Target, the epsilon subunit of the Peptostreptococcus F-type H+-transporting ATPase: MFKLKVVTPHKTFYDEIAEMVIFKTIVGDRAILRGHVPIVTGIKEGKLKIKKDGKFMYAEIGNGFVTVDPNSETVIVTERAEWGAEE

Starting binder, a nanobody numbered sequentially along its chain: QVQLVESGGGLVQAGGSLRLSCTASGRSVSTLGMAWFRQAPGKERDRVSAITAPPGTTWYHDSVKGRFTISRDNAKNTVYLQMNSLKPEDTAVYYCAASLGYRIRSEEDVDYWGQGTQVTVSS

Modelled complex:
């Protein structure tokens, strides 16, 4: 488990623990789990998947970036976010 | 632009039941965090129950836990609050609330409010 925050310019979209988060980058999908090395990388607009309590939640997000710190705290900053995209 | 319309309030004797409905327009309830708040006369508006964006984790204030149930019906674009074993202290105006974010923890998370529906529980 790790802390995940997803923010847009207007609202904190998600601020809870997560088991995994999956997002698109220019070179493909990337997953963050507890213990991931610290990084800062870009996010390409598209599907965001968040695993919590053994279940995936789906959102559509805009372009942005992600930071992962040494304690696995993960922050996604994105232009927009909306729940409900499955697949 | 999301609009929320509550219904199902009224006068009921202690021990009775009511079901409140909150019908949304402009956006599917499947894309929203939802909550019920209530405000008794002379009191601040308090969070009664909440349900996160799908898959939908529920929360209840301790004063209503075991008596009230929040649920979501995507086909009718409606959130319900089933209120059982009602007490005079449950008397309040009940408000439906919605958020574009995952969870409503307090009023500052709310993006859209309903107009409210009166619930009066007589002894």
């Amino acid at each position: 488990m790790f802390k995940l925050k997803v923010v847009t310019p207007h609202k904190t979209f998600y601020d809870e623990i997560a088991e995994m988060v999956i997002f698109k980058t220019i070179v493909g999908d990337r997953a963050i789990l507890r213990g991931h090395v610290p990084i800062v990388t870009g996010i390409k607009e598209g599907k965001l998947k968040i695993k919590k309590d053994g279940k995936f939640m789906y959102a559509e997000i805009g372009n942005g970036f992600v930071t992962v710190d040494p304690n696995s705290e993960t922050v996604i900053v994105t232009e927009r976010a909306e729940w409900g995209a499955e697949e | 632009q999301v609009q929320l319309v509550e219904s199902g309030g009224g006068l009921v004797q202690a021990g009775g039941s009511l079901r409140l409905s909150c019908t949304a327009s402009g956006r599917s309830v499947s894309t929203l965090g939802m909550a019920w708040f209530r405000q008794a006369p002379g009191k601040e508006r308090d969070r009664v129950s909440a349900i996160t964006a799908p898959p939908g984790t529920t929360w209840y204030h301790d004063s209503v836990k075991g008596r009230f149930t929040i649920s979501r019906d995507n086909a009718k674009n409606t959130v319900y609050l089933q209120m059982n074993s009602l007490k005079p202290e449950d008397t309040a105006v009940y408000y439906c609330a919605a958020s574009l974010g995952y969870r409503i923890r307090s009023e500052e998370d709310v993006d859209y409010w309903g107009q409210g529906t009166q619930v009066t529980v007589s002894s």

The site lay mostly on the target's strands. It took in the stretch from Lys11 to Glu16, a patch around Lys52, Lys55 and Met57, and Glu82 and Trp83 near the C-terminus. All structures and binding effects here were predicted by a model, so none should be taken as an experimental result. Each variant was compared with the parent, meaning the best design up to that point.

The first swap was A53K, in the binder's CDR2, where the alanine rested against the target's Trp83. According to the structural model, it decreased binding sharply. No reliable pose emerged, so there were no new contacts to inspect. A long, charged lysine may be hard to accommodate where a methyl group met the indole ring.

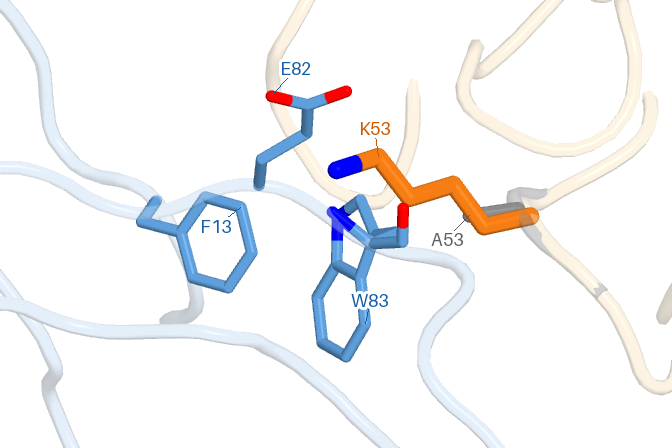
A53K overlaid on the parent's pose near target Phe13, Glu82 and Trp83, with the old side chain gray, the new one orange and target residues blue. Here and below, any dashes link polar atoms that lie close in one sampled model; a bond that most other predictions lack is treated as absent in the text.

Next came T31L+R103Q. Thr31 in CDR1 lay against the target's Trp83, while Arg103 in CDR3 formed a salt bridge with Glu16 and sat near the like-charged Lys52. This variant lost much of its predicted affinity. Leu31 touched Trp83 and Gly84, and Gln103 hydrogen-bonded to the Asp15 backbone. Elsewhere the binder gained a Gly101 backbone hydrogen bond to Trp83 and an Arg105 salt bridge to Asp15, but its Pro55 left Lys55 and its Leu100 left Lys11. The new polar contacts apparently did not cover the losses.

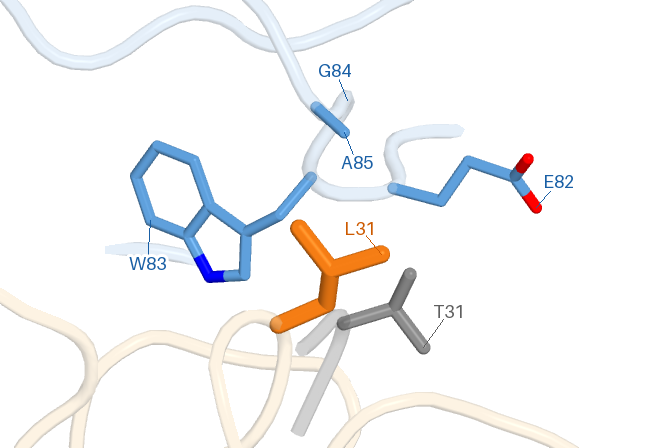
T31L with target Glu82, Trp83, Gly84 and Ala85.

R103Q was then tried alone, replacing the arginine that paired with the target's Glu16. It made modelled binding weaker. The glutamine only grazed Asp15 and Glu16, and although the binder's Arg105 found the Asp15 backbone, Leu100 again came off Lys11. The salt bridge was probably worth more than any relief from repulsion by Lys52.

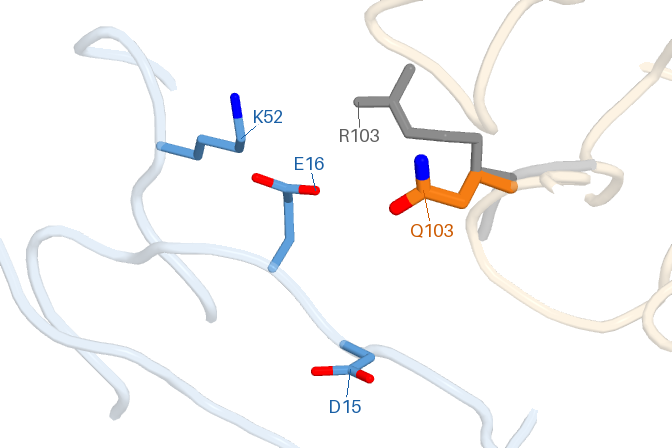
R103Q with target Asp15, Glu16 and Lys52.

T31L alone put a larger, hydrophobic side chain in place of the threonine on the target's Trp83. With it, the binder was predicted to bind worse. Leucine still touched the tryptophan, but the binder's Pro55 and Leu100 lost their contacts with Lys55 and Lys11, and Arg103 was no longer near Lys52. That suggested a small shift in how the nanobody sat.

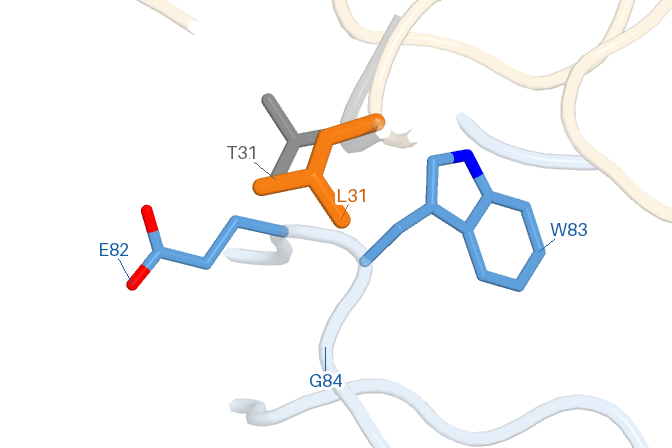
T31L with target Glu82, Trp83 and Gly84.

G101A added a methyl group in CDR3, where the glycine only brushed the target's Lys11, Thr12, Phe13 and Trp83. In the model, it left the strength of the interaction about where it was. Ala101 packed against Lys11 and Phe13 and the binder's Arg105 bonded to the Asp15 backbone, while Leu100 gave up Lys11. The gains and the loss may have canceled, and the parent stayed unchanged.

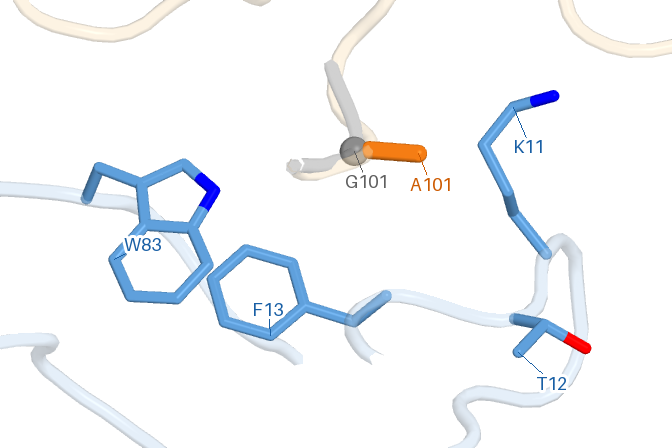
G101A with target Lys11, Thr12, Phe13 and Trp83.

T31V kept the shape of the threonine lying on the target's Trp83 but traded its hydroxyl for a methyl. The model showed decreased binding. Valine held the Trp83 contact. Elsewhere on the binder, Arg105 reached the Asp15 backbone, Leu100 lost Lys11 and Arg103 moved away from Lys52. The contacts gave no clear cause, though bulk alone was an unlikely one for so similar a residue.

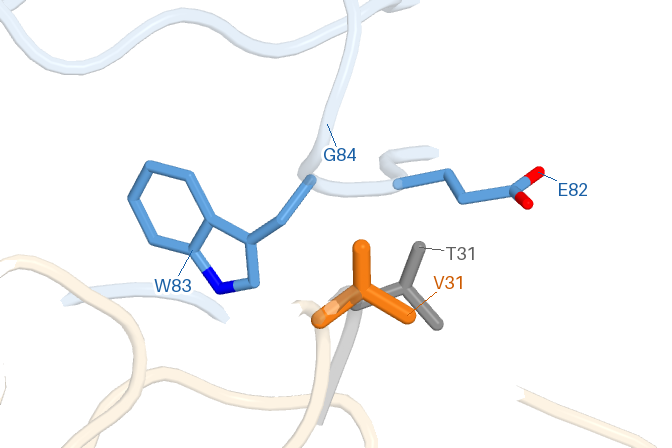
T31V with target Glu82, Trp83 and Gly84.

P55L+G101A changed the CDR2 proline, which lay against the target's Lys55 and Met57, along with the glycine skimming Lys11 to Phe13 and Trp83. The variant gained predicted affinity and became the parent. Leu55 reached Lys52 as well as Lys55 and Met57, and Ala101 sat on Phe13. The binder's Pro54 now met Met57, Arg27 bonded to the Trp83 backbone, and Ala53 traded its packing on Trp83 for a backbone hydrogen bond. Leu100 left Lys11, and Arg103 moved clear of Lys52.

Since G101A alone had been neutral, Leu55 was the likelier source of the gain, though the two may have cooperated. Lysine stems and methionine offer a hydrophobic surface, and leucine can cover more of it than proline.

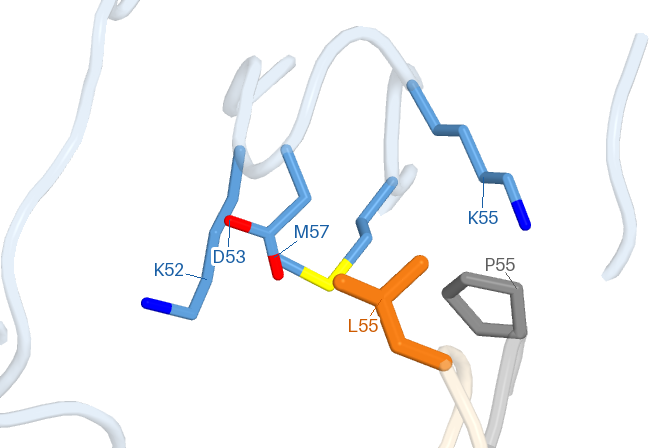
P55L with target Lys52, Asp53, Lys55 and Met57.

R27D+R105Y replaced two binder arginines. Arg27 in CDR1 had a salt bridge to the target's Glu82 and a hydrogen bond to the Trp83 backbone. Arg105 in CDR3 paired with Asp15 and Glu16 and also bonded to the Asp15 backbone. Together the swaps made computed binding far weaker, and the model could not place the binder with confidence. Removing positive charge opposite two acidic patches, and adding a negative one by Glu82, was the likely problem, but the swaps could not be separated.

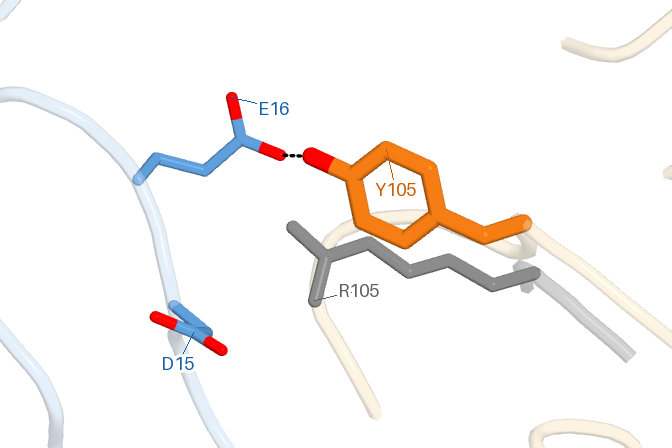
R105Y with target Asp15 and Glu16.

R103Q returned on the new parent, where the arginine still paired with the target's Glu16. With this swap in place, the binder was expected to bind worse. Gln103 hydrogen-bonded to the Asp15 backbone, and the binder's Leu100 lost a backbone hydrogen bond to Trp83. Two parents had now given the same answer, suggesting that a neutral amide was a poor substitute for the charge.

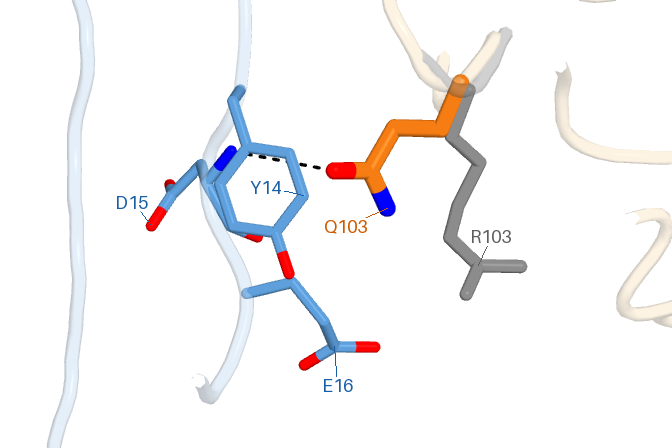
R103Q with target Tyr14, Asp15 and Glu16.

T31L was also repeated on this parent, whose threonine still rested on the target's Trp83. This time it left the predicted interaction about the same. Leucine touched Trp83 and Gly84, and no other contacts were lost. Its earlier cost therefore seemed to depend on the surrounding interface. With no gain, it was not carried forward.

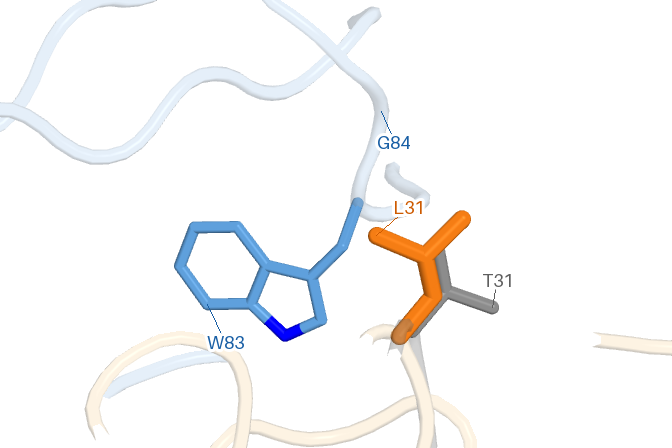
T31L with target Trp83 and Gly84.

R27D+A53M altered the arginine holding the target's Glu82 and Trp83 backbone, plus the alanine whose own backbone bonded to Trp83. According to the model, binding fell steeply. Asp27 made no lasting contact with the target, and Met53 hardly reached Trp83. Charge repulsion at 27 and crowding at 53 were both plausible, and either could have dominated.

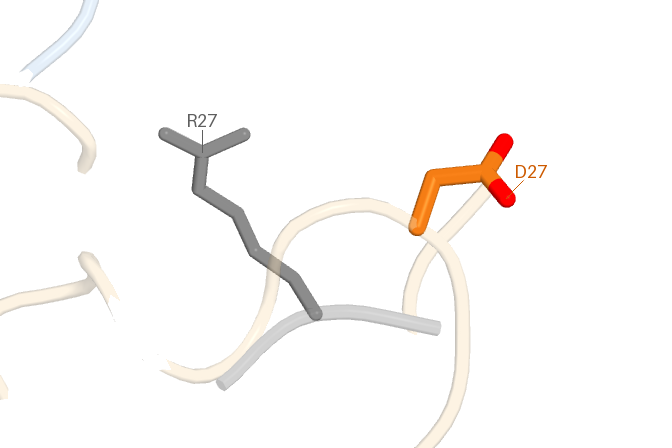
R27D, with the parent overlaid on the variant's pose and no target residue near enough to draw.

T31I+S99W enlarged the threonine on the target's Trp83 and the CDR3 serine that hydrogen-bonded to Lys11. The variant lost a great deal of predicted affinity and had no dependable pose. Tryptophan lacks serine's hydroxyl and needs much more room, but this pair could not show how much of the loss came from each swap.

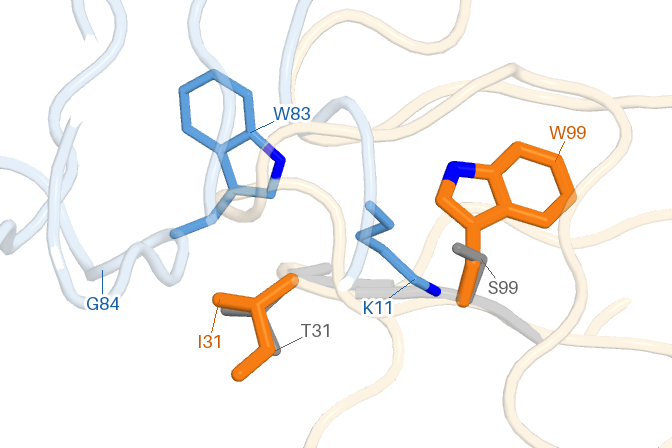
T31I+S99W overlaid on the parent's pose, with target Lys11, Trp83 and Gly84.

R27F+L55V changed the arginine bound to the target's Glu82 and Trp83, and the leucine spanning Lys52, Lys55 and Met57. It made modelled binding much weaker, again without a trustworthy pose. Phenylalanine cannot form a salt bridge, and the shorter valine may not span the lysine stems. Neither swap was tested alone.

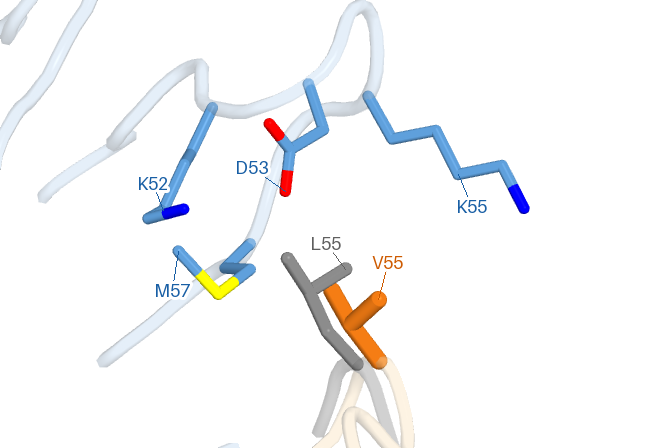
L55V with target Lys52, Asp53, Lys55 and Met57.

Y102W+D109N made two swaps in CDR3. Tyr102 formed a backbone-to-backbone hydrogen bond with the target's Phe13 and lay against Tyr14, Glu16, Lys52, Met57 and Trp83, while Asp109 made a backbone hydrogen bond to Lys11. With both in place, the binder was predicted to bind far worse.

Trp102 kept the Phe13 bond and added one to Asp15, but lost Lys52 and Met57, and Asn109 no longer held the target. The binder's Ser99 lost Lys11, Leu55 lost Lys52, and Ala53 went from hydrogen bonding back to packing on Trp83. A poorly seated larger ring, a missing negative charge near Lys11, or both could have loosened the interface.

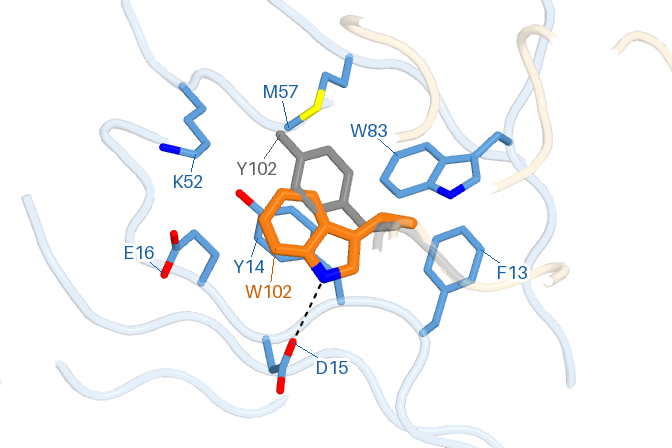
Y102W with target Phe13, Tyr14, Asp15, Glu16, Lys52, Met57 and Trp83.

G33A changed a CDR1 glycine that had no regular contact with the target. In the prediction it strengthened the interaction, and the variant became the parent. Alanine did not engage the target either, so the contacts did not explain the gain. It may have steadied the backbone or improved packing beneath the binding loops.

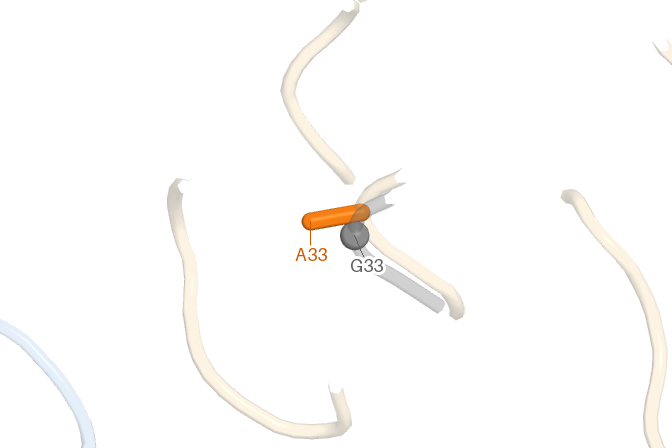
G33A, with no target residue near enough to draw.

T31I was tried alone on that parent, replacing the threonine against the target's Trp83. According to the model, it greatly decreased binding. Isoleucine only skimmed Trp83 and Gly84, and while the binder's Ser30 gained a hydrogen bond to Glu82, Ala53 lost its backbone bond to Trp83. Both valine and isoleucine had now done worse than threonine, so a branch close to the backbone may fit poorly here unless it carries the hydroxyl.

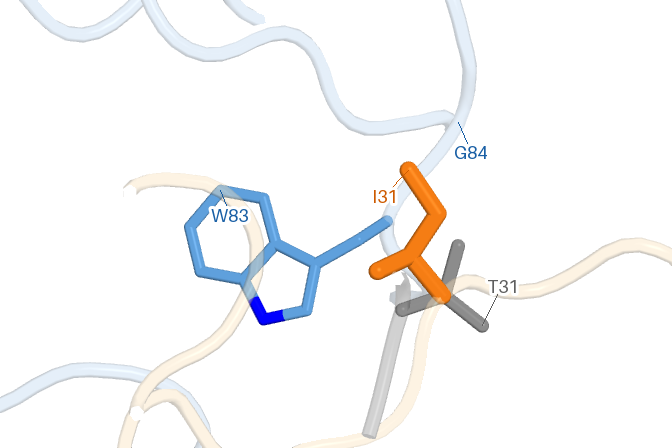
T31I with target Trp83 and Gly84.

The best design overall was G33A+P55L+G101A, with a confidently modelled interface and predicted binding far better than the start: QVQLVESGGGLVQAGGSLRLSCTASGRSVSTLAMAWFRQAPGKERDRVSAITAPLGTTWYHDSVKGRFTISRDNAKNTVYLQMNSLKPEDTAVYYCAASLAYRIRSEEDVDYWGQGTQVTVSS

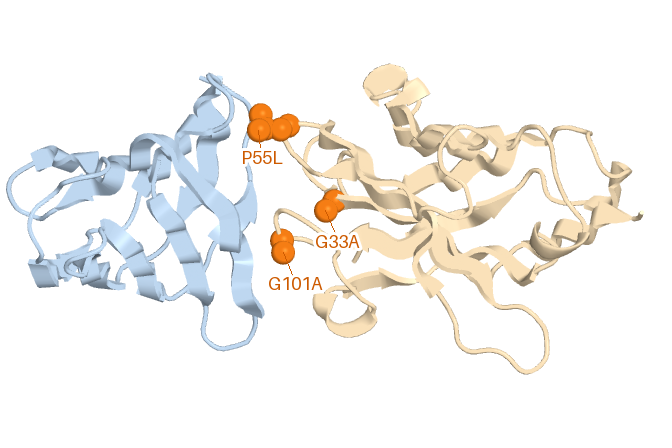
The final complex, with the target pale blue, the binder pale orange and the side chains that differ from the start as orange spheres.

For this target, the predictions favored a hydrophobic and aromatic center with matched charges around it. The binder's Tyr102 paired with the Phe13 backbone and reached across to Met57 and Trp83, with Ala101 tolerated beside it. Pro54 and Leu55 covered the Met57 patch, where leucine also reached the Lys52 and Lys55 stems. Next to Trp83, small residues were preferred: Thr31 packed against it, and Ala53 and Leu100 bonded to it through their backbones. Away from the interface, alanine beat glycine at 33.

At the edges, the model favored binder arginines at 27, facing Glu82, and at 103 and 105, facing Asp15 and Glu16, with Asp109 and Asp111 facing Lys11. The clearest things to avoid were glutamine at 103, lysine at 53, and valine or isoleucine at 31, where leucine was neutral at best. The swaps at 27, 99, 102, 105 and 109, along with Met53 and Val55, fared badly but were only tried in pairs, so the predictions against each are less certain.